# Reading a nanobody interface, one design at a time

A tyrosine on a β-strand is the lone large aromatic ring in a site otherwise rich in small and polar residues. The site belongs to the target, a haemolysin-type calcium binding-related domain-containing protein from Pseudomonas, and the binder is a 122-residue nanobody.

Target sequence: MTARASTAGNDTLTGSSTNDRLQGGKGNDLLQGGDGADIYVFAAGDGQDTINNFSATPDDTDVLSIEGISATNLWLSRDGNNLVIDVTGSDDRVTVKDWYLGSAQKIDVIQAGGASLYANAVDNLVNAMATFGAPAGGEINLTQSQREQLNTVIAANWH

Starting nanobody: QVQLVESGGGLVQPGGSLRLSCAASGFTFRHYVMTWVRQAPGKGPEWIADILRGRSLPRDDSTKGRFTISRDNAKNTLYLQMTSLKPEDTALYYCTAIDIPNKDSPDYIEYRGPGTQVTVSS

Computed backbone of the complex, before any changes:
């Protein structure tokens, strides 16, 4: 595995055709793993990053690792063809470019808080969260019934 | 059709080792995410490790690096190598298979086996 990391600032990290670990750090970064099985790392305070995960090799396993943030603090939504993951209570955001254009664009597993969300379960959360309206980088105020409903969907899909 | 059968559990002394196996059939094994999960009496399930196409996915730290997940796609078998076992590792261990053979498929399907008991006691 080839590790690639950048300093602060708005950077573009481009992986090779081998397995890469890409960590943009602070700033609004573009992460492009290329072919190969890649790990994208996002942590609290990293800002607003974009992942372009297109892979011509469908057998590769790609992972988005969201470090230091619980699955319950992630808000998933669709913006055009993109999957958007907001961290509630902050401006942190990870956008997976063109997620909805096809399987070559999707990340296989998203990890947060010691739990995994597999690609084919993402829309269960996107659809459930859409019923509550979008949190624009802040907390969304849910009724107790809405929070129980959301927590049930989170527990069913994050393992 | 889908079958997951765990084996390799048993009684072991603290500090010992076990290798658990999960034999799978009825699906295209190499396309599935495989996991190991344990459940101790009176506790909820604890996902220990995932493996997707030969890449293990790290999970934090209740096992502190003492357990290693692996798979042999030619034998349709998932493994959990456990070392330095402690009494708190006593649990029912079972495997799961999660169907993501095509990321555009909307169906989330999880299969689980009946489990194998691991008991760590002096």
């Amino acid at each position: 595995m080839t590790a690639r990391a950048s300093t602060a600032g708005n950077d573009t990290l481009t992986g090779s055709s081998t397995n890469d670990r890409l960590q943009g750090g602070k700033g609004n970064d573009l992460l492009q793993g290329g072919d190969g099985a890649d790990i994208y790392v996002f942590a609290a305070g990293d800002g607003q990053d974009t992942i372009n995960n297109f892979s011509a090799t469908p057998d590769d396993t790609d992972v988005l690792s969201i470090e230091g943030i619980s699955a319950t603090n992630l808000w998933l939504s669709r913006d055009g063809n993109n999957l958007v993951i907001d961290v509630t209570g902050s401006d942190d955001r990870v956008t997976v470019k063109d997620w909805y254009l096809g399987s070559a664009q999707k990340i296989d597993v998203i990890q947060a808080g010691g739990a995994s969300l597999y690609a084919n379960a993402v829309d269960n959360l996107v659809n459930a969260m859409a019923t509550f309206g979008a949190p624009a980088g802040g907390e969304i105020n849910l009724t107790q019934s809405q929070r129980e409903q959301l927590n049930t969907v989170i527990a069913a899909n994050w393992h | 059709q889908v079958q997951l059968v765990e084996s390799g559990g048993g009684l072991v002394q603290p500090g010992g080792s076990l290798r658990l196996s999960c034999a799978a059939s009825g699906f295209t094994f190499r396309h599935y995410v495989m996991t190991w999960v344990r459940q101790a009496p009176g506790k909820g399930p604890e996902w220990i490790a995932d493996i997707l196409r030969g890449r293990s996915l790290p999970r934090d730290d209740s096992t502190k690096g003492r357990f290693t997940i692996s798979r042999d796609n030619a034998k349709n078998t998932l493994y959990l190598q456990m070392t330095s076992l402690k009494p708190e590792d006593t649990a029912l261990y079972y495997c799961t298979a999660i169907d993501i053979p095509n990321k555009d498929s909307p169906d989330y399907i999880e299969y689980r086996g009946p489990g194998t008991q691991v008991t760590v006691s002096s």

Every structure and binding outcome here is computed, not measured. Numbering runs sequentially along each chain, not by an antibody scheme. Edits are always in the binder, and each design is compared with the best one so far, called the reference. Edits carry forward only when their design becomes the reference.

## Design 1

Does the Ile100→Tyr variant lose predicted affinity for the target? This CDR3 isoleucine has no known partners, since the starting nanobody cannot be placed reliably.

No, predicted affinity rises greatly, and this design becomes the reference. Tyr100 hydrogen-bonds to the side chain and backbone of target Asp108 and rests against Tyr118, Ala119 and Asn120. A broad ring tipped with a hydroxyl probably anchors the loop in a way isoleucine cannot.

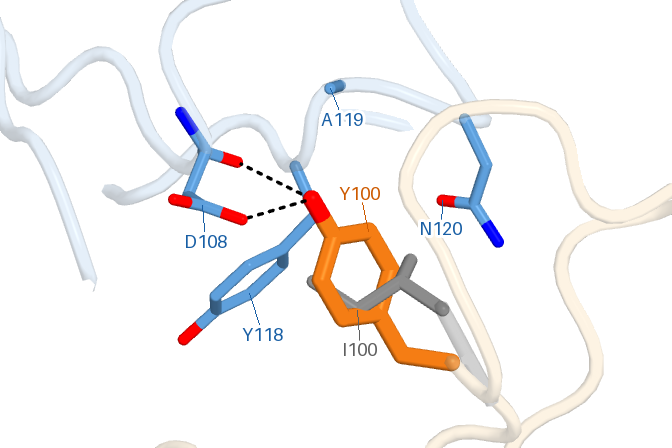
Ile100→Tyr, with the old side chain gray, the new one orange, and target Asp108, Tyr118, Ala119 and Asn120 blue. Here and below, any dashes link polar atoms that lie close in one sampled model; the description keeps to bonds found in a majority of the models.

## Design 2

Where does the prediction place Arg55→Met + Ser56→Pro: stronger binder, weaker binder, or no change? In CDR2, Arg55 lies against target Ala37, Ile39 and Thr61 and hydrogen-bonds to the backbones of Ala37 and Thr61. Ser56 has no lasting contact.

Weaker binder, as modelled. Met55 keeps the same neighbors without the hydrogen bonds, and distant CDR3 contacts with target Asp108 and Asn120 lapse. These losses may outweigh a new contact between binder Pro58 and target Gln111.

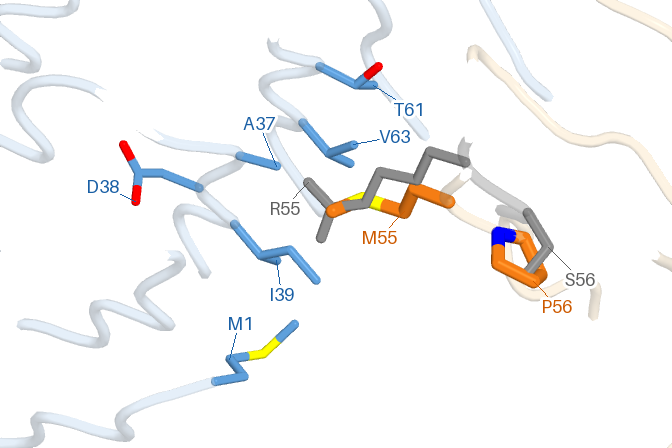
Arg55→Met + Ser56→Pro near target Ala37, Ile39 and Thr61.

## Design 3

Is the binder improved by Arg55→Met + Ser105→Met? Arg55 bonds to the target backbone at Ala37 and Thr61, and CDR3's Ser105 to target Asn120.

It appears not; predicted binding worsens sharply, and no dependable pose emerges. Both edits remove hydrogen-bonding groups, which may be too much for this reference to lose.

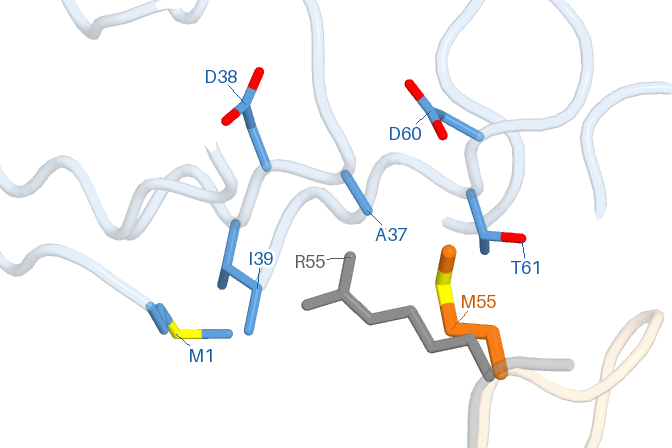
Arg55→Met, overlaid on the reference pose near target Ala37, Ile39 and Thr61.

## Design 4

A colleague expects Tyr100→Val + Ser105→Gly + Tyr108→Ser + Glu110→Lys to weaken predicted binding. Is that so? Among these CDR3 residues, Tyr100 bonds to target Asp108 and Ser105 to Asn120. Tyr108 meets target Ala121 and bonds to His159, which Glu110 grazes.

Yes, modelled binding is far poorer, and the nanobody has no convincing placement. Removing two rings and their hydrogen bonds is a plausible cause, though no edit can be singled out.

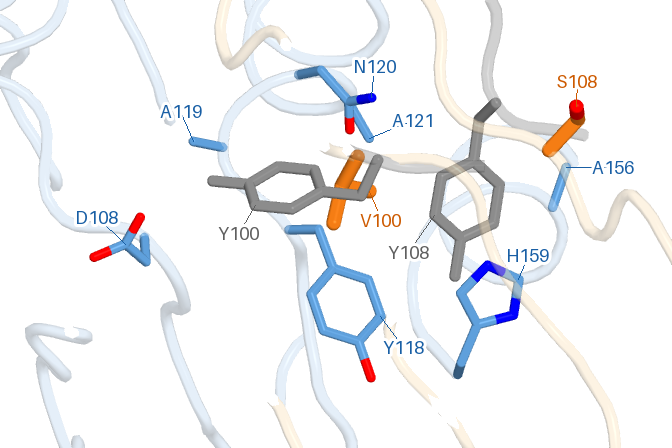
Tyr108→Ser and Tyr100→Val with target Asp108, Tyr118, Ala121 and His159.

## Design 5

What happens to binding with Arg55→Met + Tyr100→Val + Ser105→Gly + Tyr108→Ser? The old residues' hydrogen-bond partners include target Thr61, Asp108, Asn120 and His159, respectively.

It is predicted to go down. Val100 touches only target Tyr118, Gly105 skims Asn120, and Ser108 bonds to Asn120 instead of His159. Met55 lies against target Ala37, Ile39 and Val63. The smaller CDR3 side chains probably cover too little of the surface.

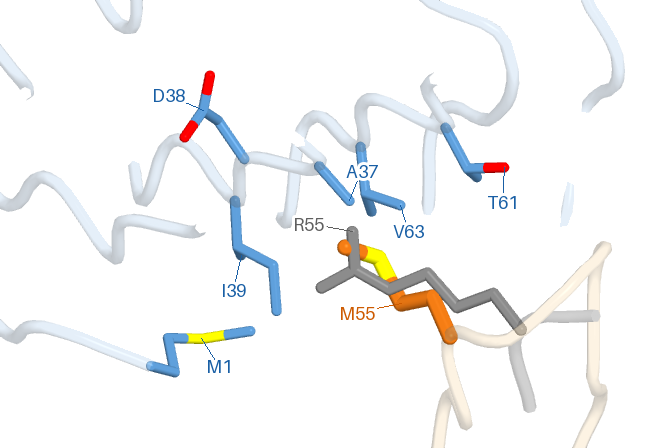
Arg55→Met beside target Ala37, Ile39, Thr61 and Val63.

## Design 6

Does Pro101→Ser + Pro106→Ser cost computed affinity? Both prolines are in CDR3, where Pro101 has no stable partner and Pro106 just brushes target Asn120.

No, predicted affinity increases, and both serines join Tyr100 in the new reference. Ser101 still has no partner, while Ser106 only grazes target Asn120 and Asn124. Contacts shift around them: binder Asp104 gains a bond to the backbone of target Ser103, and binder Ser105 loses its bond to target Asn120. Proline restricts the backbone, so the pair of edits may let the loop settle more comfortably.

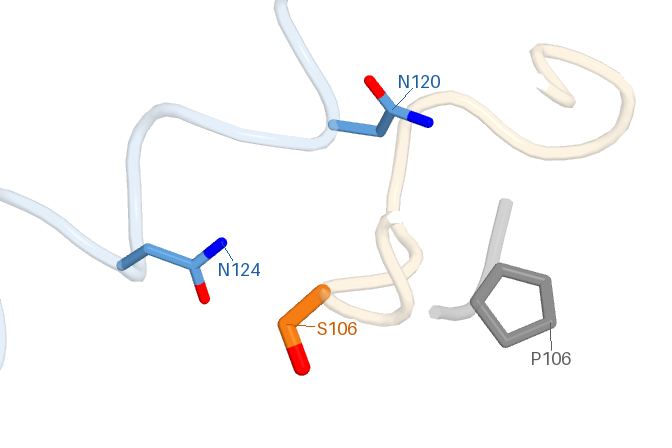
Pro106→Ser near target Asn120 and Asn124, with the old binder overlaid on the new pose.

## Design 7

Is Val33→Met + Arg59→Thr + Tyr100→Asn + Tyr108→Glu modelled as stronger, weaker, or unchanged? CDR1's Val33 touches target Tyr118, and CDR2's Arg59 bonds to the backbones of target Gly114 and His159. Tyr100 and Tyr108 bond to target Asp108 and His159, respectively.

Much weaker, the computation suggests, with no trustworthy pose. All three loops have contacting residues replaced at once, so the damage cannot be apportioned.

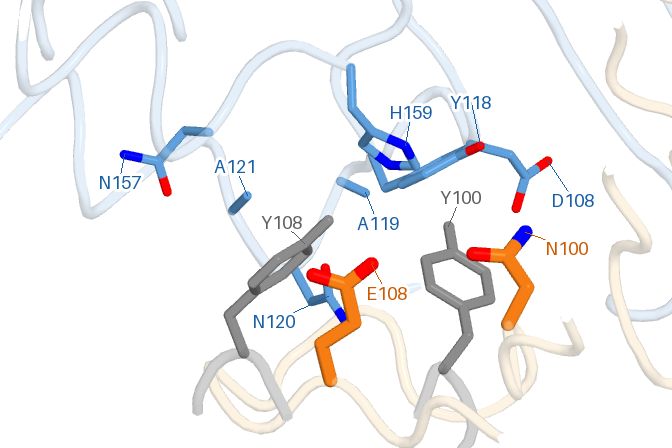
Tyr100→Asn and Tyr108→Glu with target Asp108, Tyr118, Asn120 and His159.

## Design 8

Does Arg59→Tyr + Asp99→Asn improve the binder? Arg59 reaches the target backbone at Gly114 and His159, while Asp99 in CDR3 uses its own backbone to bond to target Asn120.

Apparently not; predicted binding falls steeply. Asn99 keeps the backbone bond, but Tyr59 gives up arginine's partners to touch and hydrogen-bond target Ser116. Arginine's several donor groups probably suit backbone oxygens better, although losing the charge at position 99 could also matter.

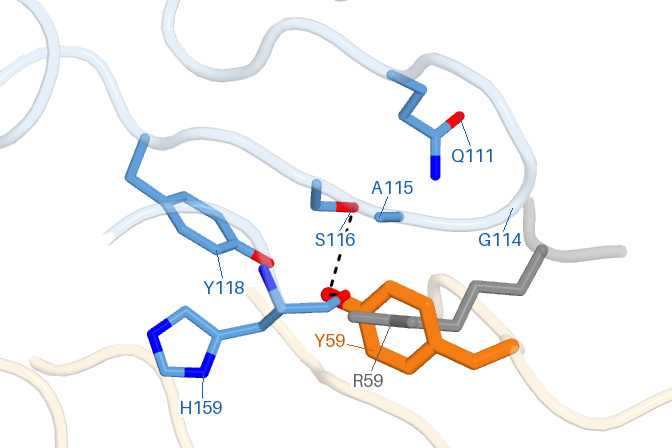
Arg59→Tyr among target Gly114, Ser116 and His159.

## Design 9

Is the Arg55→Met + Ser56→Pro + Ser105→Met + Ile109→Pro variant predicted to bind more poorly, as a colleague suspects? Arg55 still contacts target Ala37, Ile39 and Thr61. Ser105 now only brushes target Asn120, and neither Ser56 nor CDR3's Ile109 has a regular partner.

No, it is predicted to bind more strongly, and all four edits enter the reference. Met55 rests on target Ile39 and Thr61, Met105 grazes Asn120, and neither proline makes lasting contact. Elsewhere, binder Pro58, Ile98 and Ser106 gain contacts with target Val63, His159 and Asn124, respectively, while binder Asp104 and Tyr108 each lose a hydrogen bond.

Three of these edits appear in designs 2 and 3, both predicted to be weaker. The difference may lie in Pro109 or in the serines from design 6, after which Ser105 has no hydrogen bond to lose.

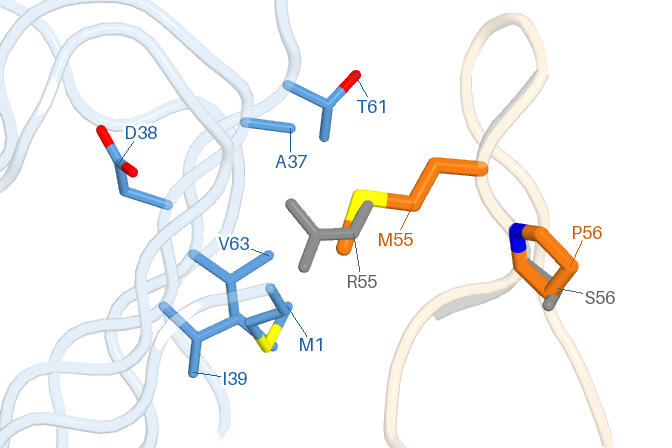
Arg55→Met and Ser56→Pro beside target Ile39, Thr61 and Val63.

## Design 10

What does Lys103→Leu do to binding? This CDR3 lysine forms a salt bridge with target Asp108, bonds to the backbone of target Ser103, and lies against target Ser103 and Lys106.

Predicted binding stays about the same, and the reference is retained. Leu103 keeps only the contact with target Lys106. The lysine's polar interactions may bring little net benefit, as often happens where water competes for them.

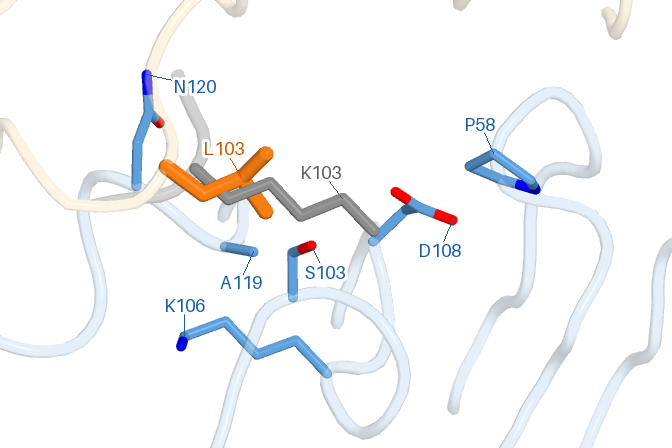
Lys103→Leu near target Ser103, Lys106 and Asp108.

## Design 11

Is modelled affinity lost with Pro58→Ala + Asp99→Asn + Asp104→Leu + Tyr108→Arg? CDR2's Pro58 contacts target Val63 and Gln111, Asp99 bonds to target Asn120, and Asp104 forms a salt bridge with target Lys106. Tyr108 now covers target Asn120 and Ala121 and bonds to Asn157.

Yes, the predicted loss is large, and the pose becomes uncertain. Giving up a salt bridge along with ring contacts in two loops could account for it.

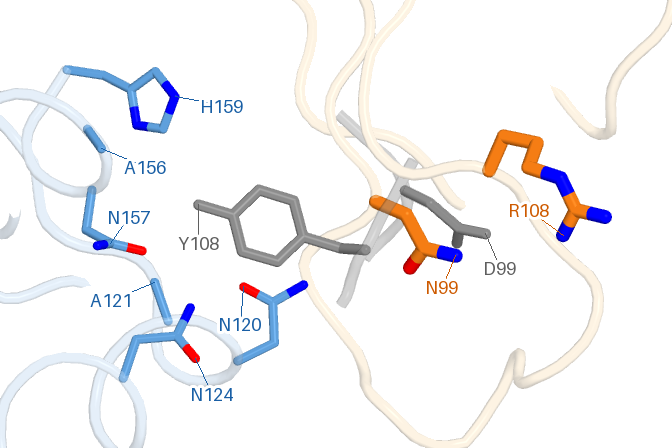
Tyr108→Arg and Asp99→Asn, overlaid on the reference pose near target Asn120, Ala121 and Asn157.

## Design 12

Which prediction fits Ile98→Met: stronger, weaker, or no change? Near the start of CDR3, Ile98 sits against the rings of target Tyr118 and His159.

Far weaker, as modelled. Met98 retains Tyr118 but loses His159. Despite some new contacts elsewhere, binder Asp99, Ser106 and Glu110 all lose hydrogen bonds. Branched isoleucine may brace the loop better than flexible methionine does.

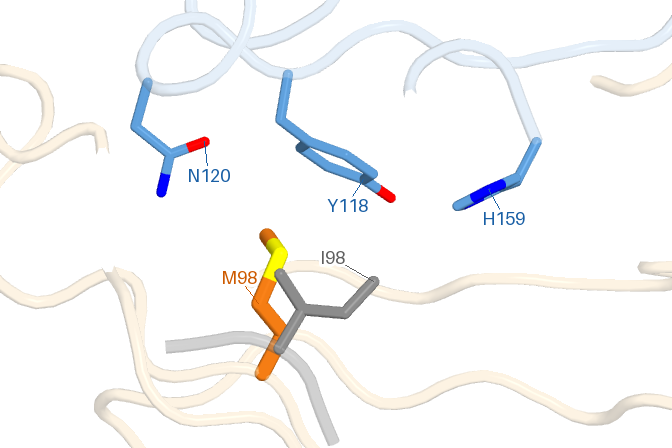
Ile98→Met with target Tyr118, Asn120 and His159.

## Design 13

Is Pro58→Tyr an improvement? Pro58 nestles against target Val63, and its backbone hydrogen-bonds to target Gln111.

It seems not; computed binding is much worse. Tyr58 scarcely reaches Gln111, binder Met55 leaves target Ile39, and binder Glu110 loses its bond to target His159. Compact, rigid proline probably holds CDR2 in a shape that tyrosine cannot maintain.

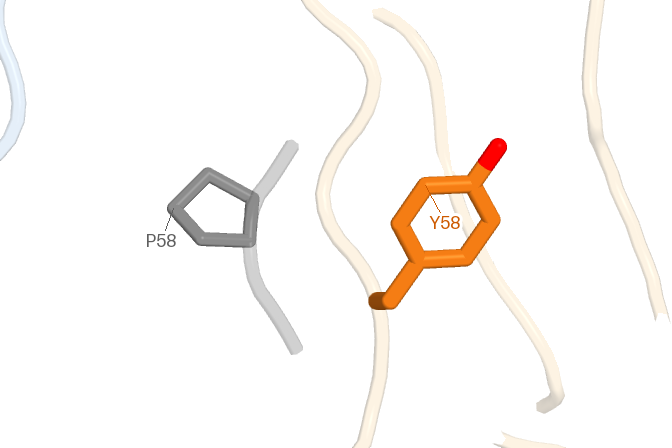
Pro58→Tyr, with the old binder overlaid on the new pose.

## Design 14

A colleague thinks Val33→Leu + Ile98→Arg + Tyr100→Phe + Glu110→Lys weakens modelled binding. Is that true? The first three original residues all touch target Tyr118. Tyr100 also bonds to target Asp108, and Glu110 to His159.

Yes, a large drop is predicted. Leu33 and Phe100 still meet target Tyr118, but phenylalanine has no hydroxyl and the bonds to Asp108 vanish. Arg98 makes only glancing contact, and Lys110 none that lasts. The missing hydroxyl and the added positive charges are all plausible contributors.

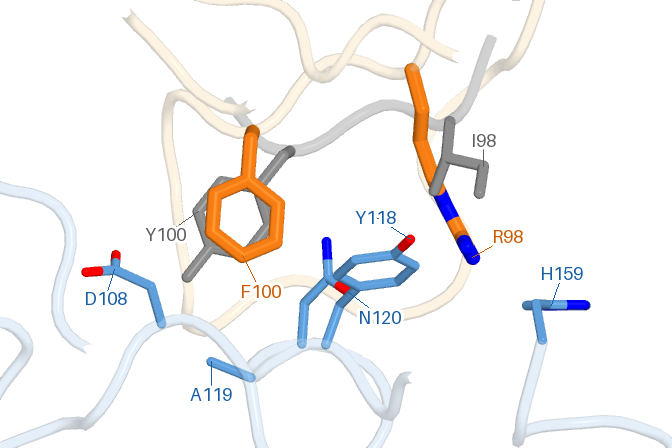
Tyr100→Phe and Ile98→Arg with target Asp108, Tyr118 and His159.

## Design 15

How does binding respond to Asp50→Thr + Tyr108→Asp? CDR2's Asp50 hydrogen-bonds to target Ser116 and Tyr118, while Tyr108 engages target Asn120, Ala121 and Asn157.

It is expected to decline. Thr50 merely brushes target Tyr118, Asp108 of the binder finds no stable partner, and binder Arg59 loses its bonds to the target backbone. Threonine probably cannot bridge two hydroxyls as a carboxylate can, and aspartate lacks tyrosine's reach.

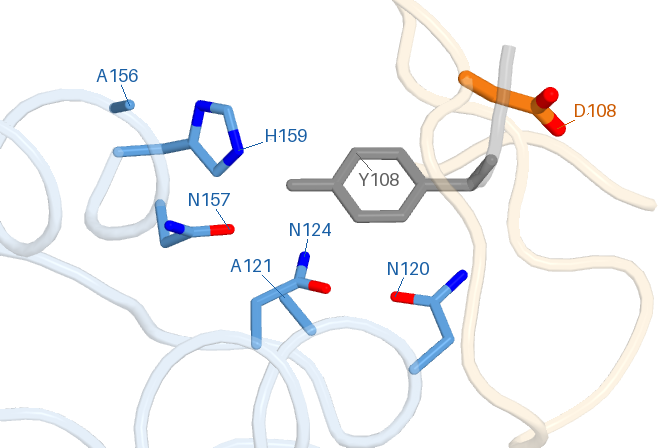
Tyr108→Asp near target Asn120, Ala121 and Asn157.

## Design 16

Does Arg30→Asp + Met55→Arg + Tyr100→Ile + Ser106→Pro reduce computed affinity? CDR1's Arg30 has no consistent partner. Met55 touches target Ile39 and Thr61, Tyr100 bonds to target Asp108, and the Ser106 backbone to target Asn124.

Yes, predicted affinity falls a long way. Asp30 remains unengaged, Arg55 touches only target Ala37, Ile100 only Asn120, and Pro106 loses the backbone bond. Three edits restore starting residues, probably undoing earlier gains.

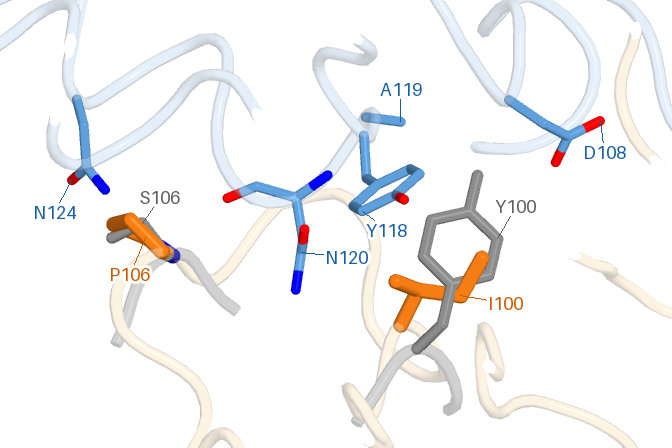
Tyr100→Ile and Ser106→Pro with target Asp108, Tyr118, Asn120 and Asn124.

## Design 17

Is Asp50→Phe modelled as stronger, weaker, or unchanged? The aspartate links target Ser116 and Tyr118 through hydrogen bonds.

Far weaker in the prediction, with no settled pose. Phenylalanine cannot make those bonds and may crowd the strand. Together with the threonine in design 15, this suggests that the position prefers a small carboxylate.

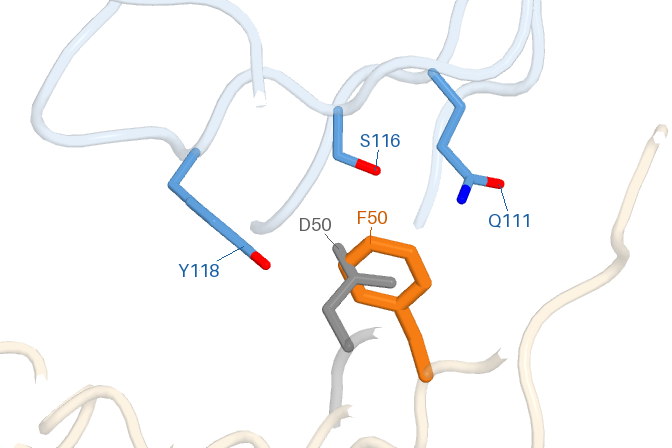
Asp50→Phe beside target Gln111, Ser116 and Tyr118.

## Design 18

Is the binder better with Arg53→Tyr + Tyr100→Arg + Lys103→Thr + Tyr108→Thr? CDR2's Arg53 contacts target Asp59 and Thr61 and, like Lys103, forms a salt bridge with target Asp108. Tyr100 bonds to that same aspartate, and Tyr108 to target Asn157.

It appears not; expected binding deteriorates greatly, and the nanobody cannot be placed with confidence. Replacing three partners of target Asp108 together may be responsible, though the ring lost from binder position 108 could contribute.

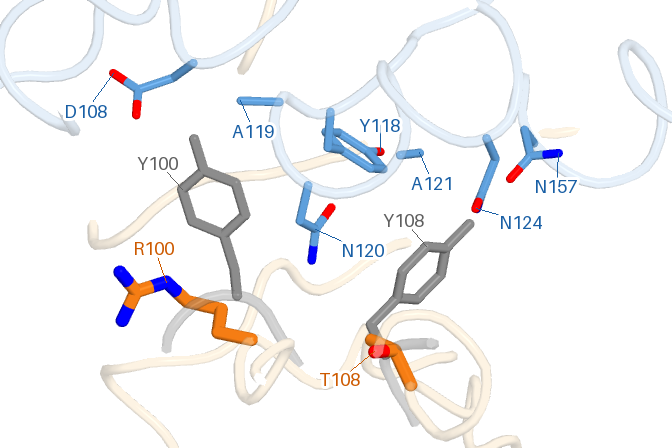
Tyr100→Arg and Tyr108→Thr, overlaid on the reference pose near target Asp108, Tyr118 and Asn157.

## What this target wants

Design 9 is the best overall, with a confidently modelled interface and far better predicted binding than the start. It carries Arg55→Met + Ser56→Pro + Ile100→Tyr + Pro101→Ser + Ser105→Met + Pro106→Ser + Ile109→Pro.

Final nanobody: QVQLVESGGGLVQPGGSLRLSCAASGFTFRHYVMTWVRQAPGKGPEWIADILRGMPLPRDDSTKGRFTISRDNAKNTLYLQMTSLKPEDTALYYCTAIDYSNKDMSDYPEYRGPGTQVTVSS

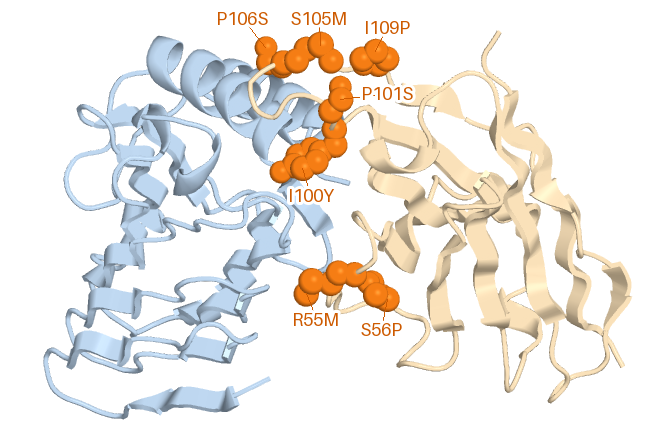
The final complex, with the target pale blue, the binder pale orange, and side chains that differ from the start as orange spheres.

The predictions favor a binder that surrounds target Tyr118 and satisfies the polar groups nearby. Tyrosine at binder position 100 has the clearest support, offering a ring to target Tyr118 and hydrogen bonds to target Asp108. Single edits also support the binder's small, acidic Asp50, branched Ile98 and compact Pro58. Evidence for the hydrogen-bond donor Arg59 and the aromatic Tyr108 comes only from combined edits, as does that for serines at 101 and 106 and for the four edits of design 9, which are best kept together.

Binder position 103 tolerates leucine despite losing a salt bridge, so not every visible contact adds predicted strength. The predictions discourage bulky rings at binder positions 50 and 58, methionine at 98, and combinations that strip the tyrosine from 100 or 108.